# Substitutions in an antibody Fv modelled against a Thermoproteus PilT domain protein

The target was the PilT protein domain protein from Thermoproteus.

Target sequence: MRLVVDTSSFLYVVERRVGVDVLAEHTLFTTYAVLEELQTLAGRSRKARVALKLVRVLAPFVVGERGPADRSIVEAARRVGGAVLSGDSEIVERARRGGLAVVLFHDRELVAL

Starting Fv, numbered sequentially along each chain: VH: QVQLVQSGAEVKKPGASVKVSCKASGYTFTDYYIHWVRQAPGQGLEWMGWIDPYYGSTNYAQKVQGRVTMTADTSTSTAYMDLRSLRSDDTAVYYCARHQLRKGLDVWGQGTTVTVSS VL: DIVMTQTPLSLSVTPGQPASISCKSSQSVKDLNGNNKLYWYLQKPGQPPQLLIYEASNRASGVPDRFSGSGSGTDFTLKISRVEAEDVGIYYCMQRSKPEPTFGQGTKVEIK

The predicted pose of the binder on its target:
């Protein structure tokens, strides 16, 4: 499955100790806005610093959509024909209004919304 | 500097319409929702709806559904709120506000007073 | 709709003393990540509202550290450690856990 991953989902993997294989079996994408958010948070959060290391390991494709994360994630998912991976209500709301599939974590597993 | 500048005060009779403008500057207009919130004299804040300037989609509060139209002109970075069939209880200050992801309504216009009286 | 209930609706505070405002929601304002979609605004006399606290506990840019937010789920508190004259106005909580935000009734803060 093609998954466009938001900031909150990378942080969730770290916080809930999700196995890397849960994401690594999929084709992963993200956006510059997500990476910038993680970098900003890493200045004050150990979990965000670990999440940046996780991003290096997972090596997601970075889609060149501009704008804030809620728009760029939705447009990236449309562009690559993928689902949005997010538990953020504002991002989920925008993705669903755009007719996109949404996946989120329940415990340590991915579930379709 | 991020700024929302609204049109001037309006005095209307019952049954008329009003169209309030909200001109954005200092940021990319299509990146953020614009919300409309009103405040009747001596009362609290009442959400009226939002518009997504990028897609043109809207969501209206139940209380004003059918009487309100929200639009956006991306060429002038201006949002509009058109309220029809005005009643005396529509007398309020009308605010526009920018919605930033996770930060909420972070920038507000100065407000537009609409007075509906016979 | 999620109903937001503020208490008290009015308070008078001696300058330099603390103030505390409660906001309770009729249902949880958490998203699926557990983030509290709860916001605090101050409306000073004759001005539009201004953002103080986003997502329950984060101060907006330029907001003094005497303002703090706390709480989770349905119960939230805004605290002002030492009230100053410029803190006078009406305080509102707002939820954005749903596409339709809703506001509390407001708490008027005055200096006595």
């Amino acid at each position: 499955m093609r998954l466009v991953v938001d900031t909150s989902s990378f942080l969730y993997v770290v916080e809930r100790r999700v196995g890397v294989d849960v994401l690594a079996e999929h084709t992963l994408f993200t956006t510059y806005a997500v990476l910038e958010e993680l970098q900003t948070l890493a200045g004050r959060s150990r979990k965000a610093r670990v999440a940046l290391k996780l991003v290096r390991v997972l090596a997601p494709f970075v889609v060149g959509e501009r704008g804030p994360a809620d728009r760029s994630i939705v447009e990236a998912a449309r562009r690559v024909g993928g689902a949005v991976l997010s538990g953020d209500s504002e991002i989920v709301e925008r993705a669903r209004r755009g007719g996109l599939a949404v996946v989120l974590f329940h415990d340590r597993e991915l579930v379709a919304l | 500097q991020v700024q929302l500048v609204q049109s001037g005060a309006e005095v209307k009779k019952p049954g008329a319409s009003v169209k309030v403008s909200c001109k954005a500057s200092g940021y990319t207009f299509t990146d953020y929702y614009i919300h409309w919130v009103r405040q009747a004299p001596g009362q609290g804040l009442e959400w009226m709806g939002w518009i997504d300037p990028y897609y043109g989609s809207t969501n209206y509060a139940q209380k004003v559904q059918g009487r309100v139209t929200m639009t956006a002109d991306t060429s002038t970075s201006t949002a509009y709120m058109d309220l029809r069939s005005l009643r005396s209880d529509d007398t309020a200050v009308y605010y526009c506000a920018r919605h930033q992801l996770r930060k909420g309504l972070d920038v507000w216009g100065q407000g537009t007073t609409v007075t509906v009286s016979s | 709709d999620i109903v937001m209930t503020q208490t008290p609706l009015s308070l008078s505070v001696t300058p330099g003393q603390p103030a505390s405002i409660s906001c309770k929601s009729s249902q949880s304002v958490k998203d699926l990540n557990g983030n509290n979609k709860l916001y605090w605004y101050l409306q000073k006399p004759g001005q539009p509202p201004q953002l103080l606290i986003y997502e329950a506990s984060n101060r907006a840019s330029g907001v003094p550290d005497r303002f703090s937010g706390s709480g989770s789920g349905t119960d939230f508190t805004l605290k002002i450690s030492r009230v100053e004259a410029e803190d006078v106005g009406i305080y509102y909580c707002m939820q954005r856990s749903k596409p339709e935000p809703t506001f509390g009734q407001g708490t008027k803060v005055e200096i006595k």

All structures and binding outcomes below were predicted by computation, and none was measured in an assay.

## Trial 1. VH Y33T

VH Y33T, made with the starting Fv as the template, was predicted to weaken binding greatly. The CDR-H1 tyrosine had rested against target R94. Threonine may have been too short to replace that contact, but the variant could not be placed reliably on the target.

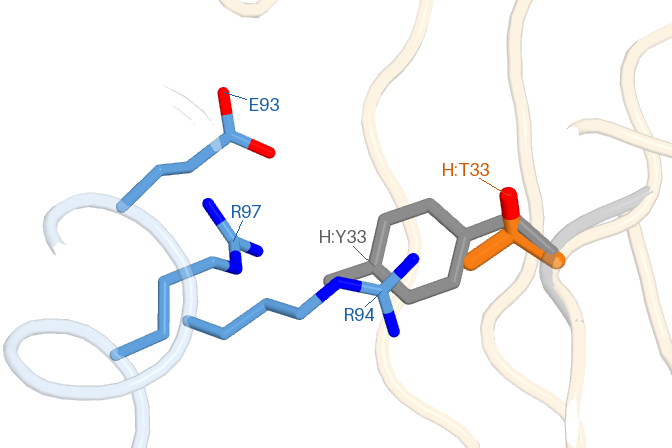
VH Y33T overlaid on the template's pose near target E93, R94 and R97, with the old side chain gray, the new one orange and target residues blue. Each close-up shows one of several predicted models, with close polar atoms joined by dashes; the text follows the consensus of the predictions, so the two can differ.

## Trial 2. VH L101Y and R102N

VH L101Y with R102N, both in CDR-H3, gave a predicted loss. Tyrosine kept the leucine's packing against target A69, D70, E90 and I91 and added D88. Asparagine retained the backbone hydrogen bond to target E90, but replaced the arginine's salt bridges to E37 and D88 with a hydrogen bond to D88. Removing a positive charge from this acidic patch was a plausible cause, although neither substitution was tested alone.

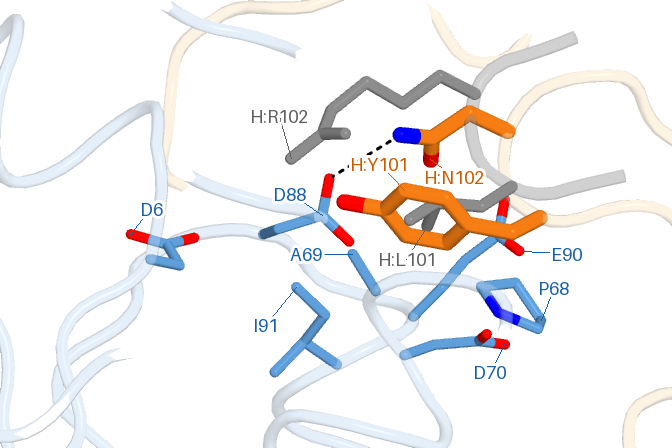
VH L101Y and R102N beside target A69, D70, D88, E90 and I91.

## Trial 3. VH H99R

VH H99R was predicted to destabilize the complex severely. The CDR-H3 histidine had hydrogen-bonded to target E90. Arginine formed salt bridges with target D70 and E90 but approached the positive R94. Meanwhile, VH L101 lost its packing against target E90, and VH R102 lost its bonds to D88 and E90. Repulsion and disruption of the loop probably outweighed the new ion pairs.

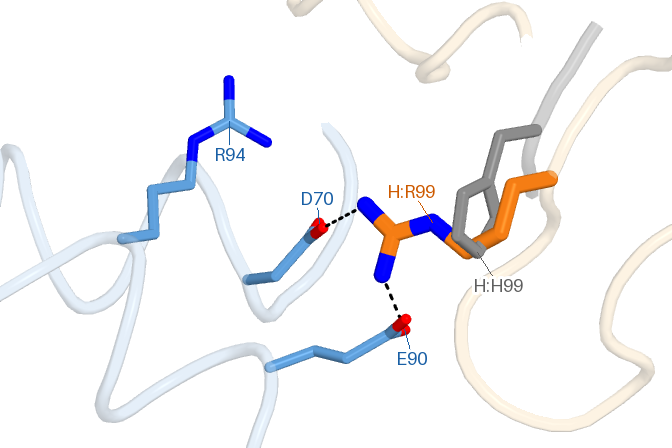
VH H99R with target D70, E90 and R94.

## Trial 4. VL P101K

VL P101K produced a large predicted loss. This CDR-L3 proline had no persistent contact with the target, and the variant had no dependable pose, so contacts did not explain the result. Proline restricts the backbone and may have maintained the loop's shape.

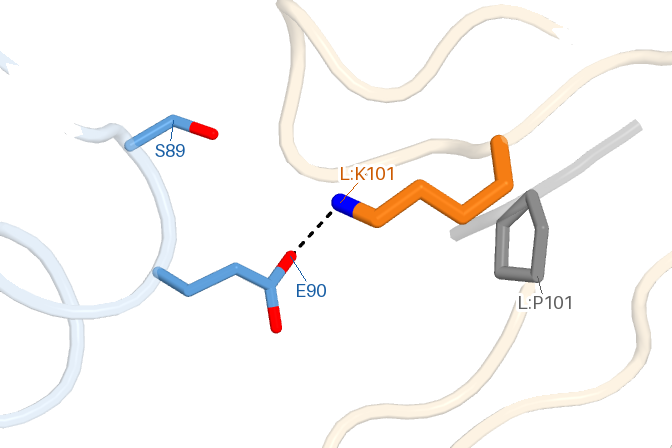
VL P101K shown with target S89 and E90.

## Trial 5. VH R102K and VL D31S

Combining VH R102K with VL D31S was predicted to be highly damaging. The arginine had paired with target E37 and D88, while the CDR-L1 aspartate lay against target S89, near the like-charged D88. Keeping the positive charge and removing a possible repulsion were thus insufficient. Lysine lacks arginine's broad hydrogen-bonding group, but without a reliable model of the complex the cause remained open.

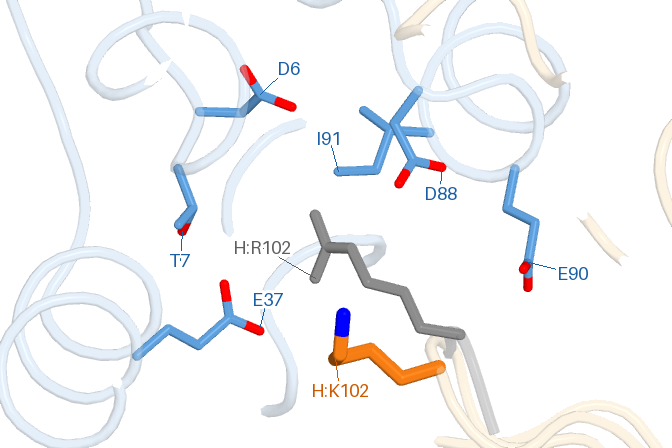
VH R102K overlaid on the template's pose near target E37, D88 and E90.

## Trial 6. VH S57G and T58N

VH S57G and T58N together were predicted to weaken binding sharply. Both original CDR-H2 residues had only grazed target R97, which offered little explanation, and the variant's position was uncertain. Glycine's flexibility or the loss of the branched threonine might have unsettled the loop.

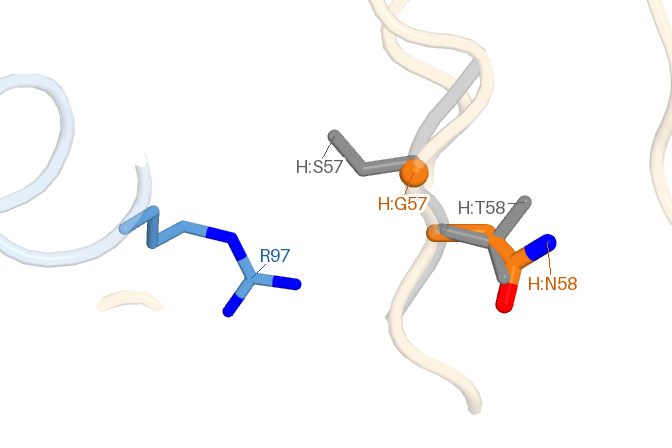
VH S57G and T58N superimposed on the template's pose beside target R97.

## Trial 7. VL D31N and K98R

A large predicted loss followed VL D31N with K98R. The aspartate had contacted target S89, and the CDR-L3 lysine had only brushed target E93. No trustworthy pose emerged to explain the effect. As in trial 5, a pair that neutralized VL D31 fared badly, hinting that this aspartate was useful despite the nearby target D88.

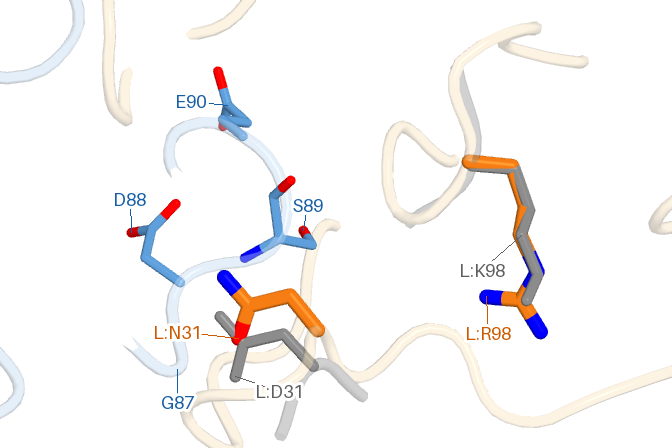
VL D31N and K98R overlaid on the template's pose, with target G87, D88, S89 and E90.

## Trial 8. VL L32I and R96Y

VL L32I with R96Y was predicted to destabilize the complex. The leucine had packed against target G87 and L104, with a backbone hydrogen bond to G87, and the CDR-L3 arginine had formed a salt bridge with target E93. The variant adopted a different pose, with isoleucine against target M1, H26, V103, L110 and A112 and tyrosine hydrogen-bonded to H106. Either substitution could have removed an anchor for the original orientation.

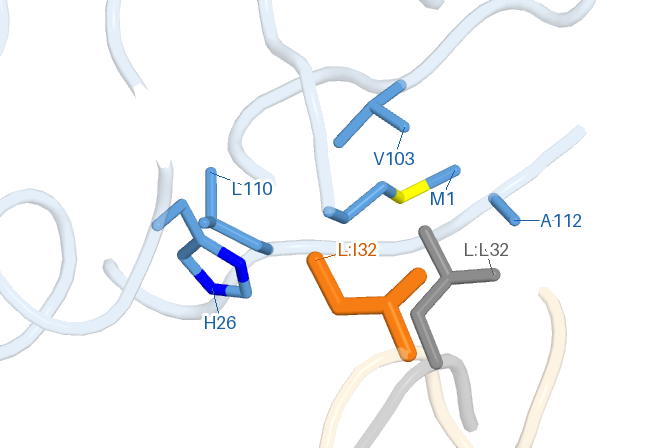
VL L32I near target M1, H26, V103, L110 and A112, with the template overlaid on the new pose.

## Trial 9. VL N33H and R96H

VL N33H and R96H were jointly predicted to be very damaging. The CDR-L1 asparagine had hydrogen-bonded to target S8 and lain against G87, while the arginine paired with target E93. Histidine, bulkier than asparagine and mostly uncharged, may have suited neither role, although the variant could not be positioned with confidence.

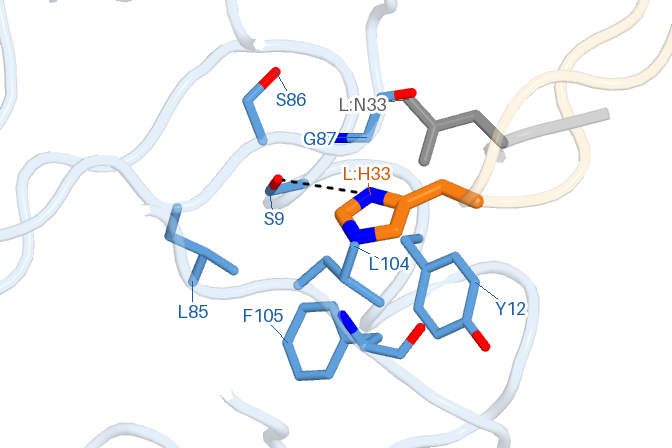
VL N33H with target S9, Y12, G87 and L104.

## Trial 10. VL L32P

VL L32P was predicted to strengthen binding, and the variant became the template. Proline preserved the packing against target G87 and L104. The backbone hydrogen bond from this position to G87 disappeared, while VL D31 gained one to the backbone of target S89. The ring may have held CDR-L1 in a shape that fitted this stretch of the target.

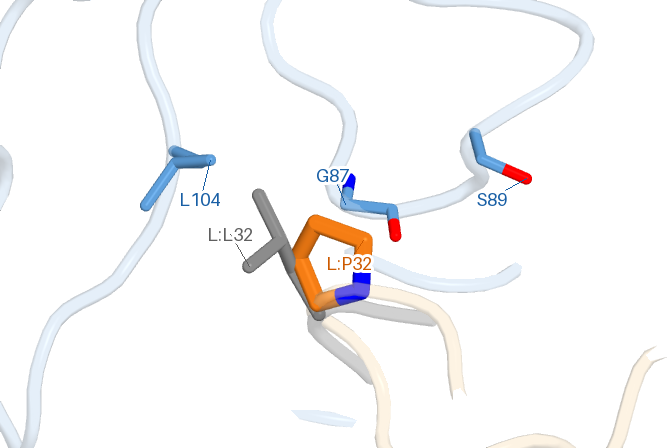
VL L32P beside target G87, S89 and L104.

## Trial 11. VH Y33D and L101Y

VH Y33D with L101Y gave a predicted gain, and both were carried forward. In the template, VH Y33 had made only marginal contact with target R94. Aspartate formed salt bridges with R94 and R97 on that helix, despite the nearby E93. VH Y101 kept the leucine's contacts and added packing and a hydrogen bond to target D88.

Target R71 switched its salt bridge from VH D31 to VH D52, and VH Y54 gained a hydrogen bond to target E75. The bonds from VH H99 to target E90 and from VH R102 to target D88 were lost. Charge matching and fuller packing could both have contributed, but their effects were not separated.

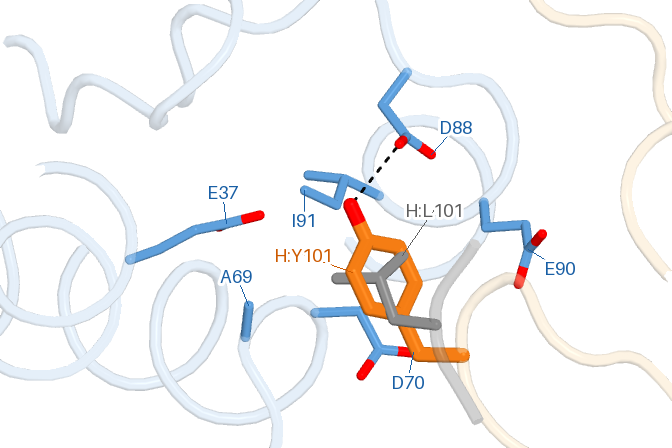
VH L101Y among target A69, D70, D88, E90 and I91.

## Trial 12. VH Y55F and VL N33Q

VH Y55F with VL N33Q was predicted to be tolerated without benefit, so the template was retained. Lacking a hydroxyl, VH F55 gave up hydrogen bonds to target E75 and R78 and settled against V74, R97 and G98. VL Q33 kept the backbone bond to target G87 but touched S8 without hydrogen bonding. New packing apparently offset the lost polar contacts.

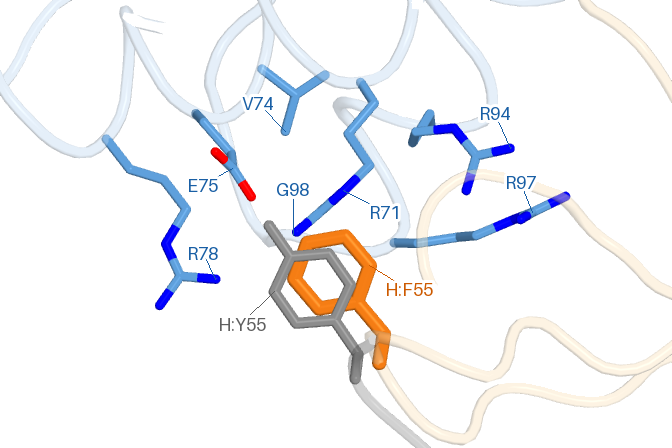
VH Y55F with target V74, E75, R78, R97 and G98.

## Trial 13. VH T30R and D52P

VH T30R with D52P was predicted to weaken binding. VH D52 had formed salt bridges with target R71, R94 and R97, whereas proline scarcely reached R94. At VH position 30, a backbone hydrogen bond to target R71 gave way to a positive charge close to that arginine. VH D33 also lost its bridge to target R97, although VH D31 regained one to R71. Both substitutions seemed poorly matched to this basic surface.

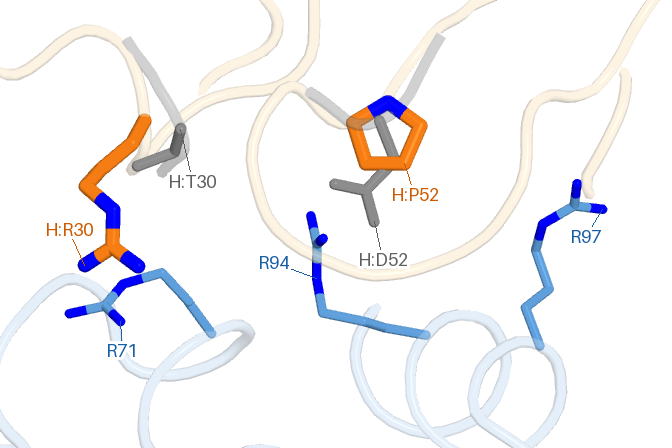
VH T30R and D52P near target R71, R94 and R97.

## Trial 14. VH Y54K and VL N33D

VH Y54K with VL N33D was predicted to stabilize the complex, and both entered the template. The CDR-H2 tyrosine had packed against target R71 and E75 and hydrogen-bonded to E75; lysine formed a salt bridge with E75 instead. VL D33 kept the asparagine's contacts with target S8 and G87 and added a hydrogen bond to the D88 backbone. VH D33 also gained a bridge to target R71. These additions presumably outweighed placing an acid near target D6 and D88, though neither substitution could be credited alone.

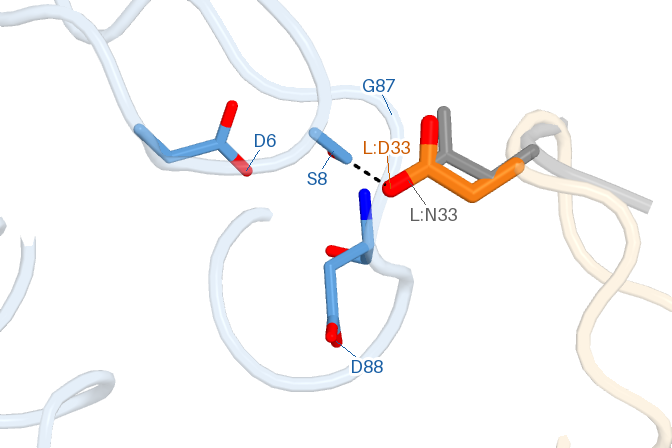
VL N33D beside target D6, S8, G87 and D88.

## Trial 15. VH D52E

VH D52E left predicted binding essentially unchanged and was not adopted. Glutamate reproduced the salt bridges to target R71, R94 and R97. Target R71 lost its bonds to VH D31 and D33 but gained packing from VH K54. Charge appeared to matter more here than side-chain length.

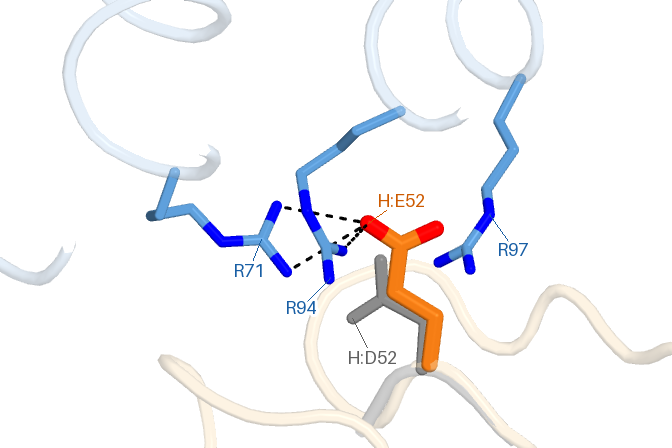
VH D52E with target R71, R94 and R97.

## Trial 16. VH D52E and K54Q

VH D52E with K54Q was predicted to be neutral, and the template was kept. Glutamate paired with target R94 and R97 but no longer with R71. Glutamine exchanged the lysine's salt bridge to target E75 for a hydrogen bond to R71, which now paired with VH D31 instead of VH D33. The bridge to target E75 therefore seemed replaceable.

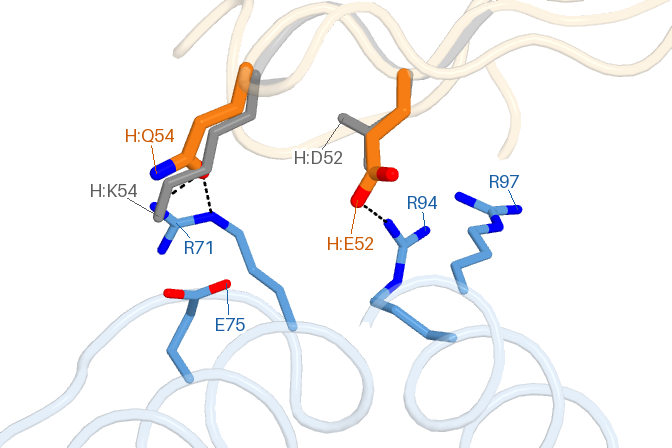
VH D52E and K54Q near target R71, E75, R94 and R97.

## Trial 17. VH K54Y and Y101S

VH K54Y with Y101S brought a predicted loss. The restored VH Y54 lay against target R71 and E75 without a salt bridge. VH S101 contacted only target D70, giving up the packing against A69, D88, E90 and I91 and the hydrogen bond to D88. Because the lysine had appeared replaceable in trial 16, the small serine was the likelier cause, though it was not tested alone.

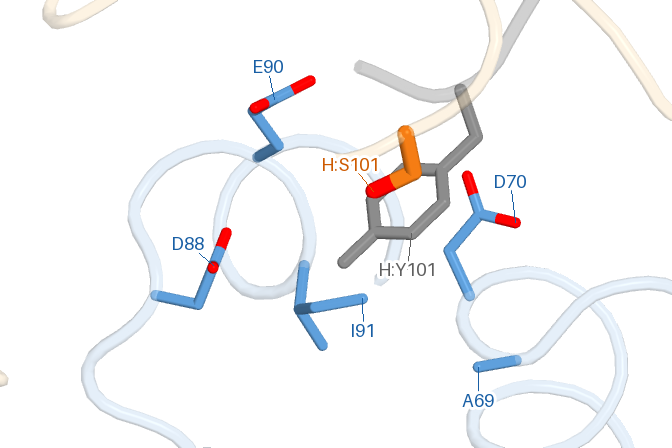
VH Y101S with target A69, D70, D88, E90 and I91.

## Final design and target preferences

The best design came from trial 14. It carried VH Y33D, Y54K and L101Y with VL L32P and N33D, and showed a large predicted gain over the starting Fv, with a confidently modelled interface.

Final sequence: VH: QVQLVQSGAEVKKPGASVKVSCKASGYTFTDYDIHWVRQAPGQGLEWMGWIDPKYGSTNYAQKVQGRVTMTADTSTSTAYMDLRSLRSDDTAVYYCARHQYRKGLDVWGQGTTVTVSS VL: DIVMTQTPLSLSVTPGQPASISCKSSQSVKDPDGNNKLYWYLQKPGQPPQLLIYEASNRASGVPDRFSGSGSGTDFTLKISRVEAEDVGIYYCMQRSKPEPTFGQGTKVEIK

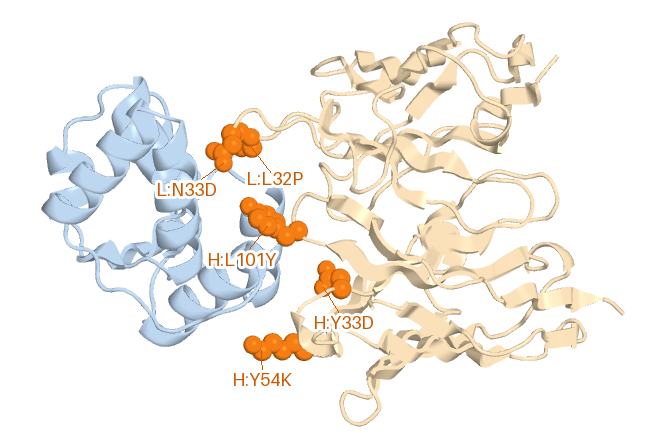
The final complex, with the target pale blue, the binder pale orange and side chains that differ from the start as orange spheres.

The predictions favored acidic side chains at VH 33 and 52, facing target R71, R94 and R97, with either aspartate or glutamate at 52. They favored a large residue at VH 101, where tyrosine covered target A69, D70, D88, E90 and I91. Near target E75, VH 54 accepted lysine or glutamine and VH 55 tyrosine or phenylalanine. Along the target's G87 loop, the preferred combination was proline at VL 32 between hydrogen-bonding aspartates at VL 31 and 33. VL K37 supplied positive charge opposite target D88 and E90, as VL R96 did opposite E93.

The predictions disfavored threonine at VH 33, arginine at VH 99 and lysine at VL 101. Variants that replaced VH R102, VL D31 or VL R96, removed the acid at VH 52, shrank VH 101 or altered VH 57 and 58 also showed predicted losses, though each involved paired substitutions. Overall, the models favored charge complementarity that preserved neighboring loop contacts, and suggested caution even at loop positions that hardly reached the target.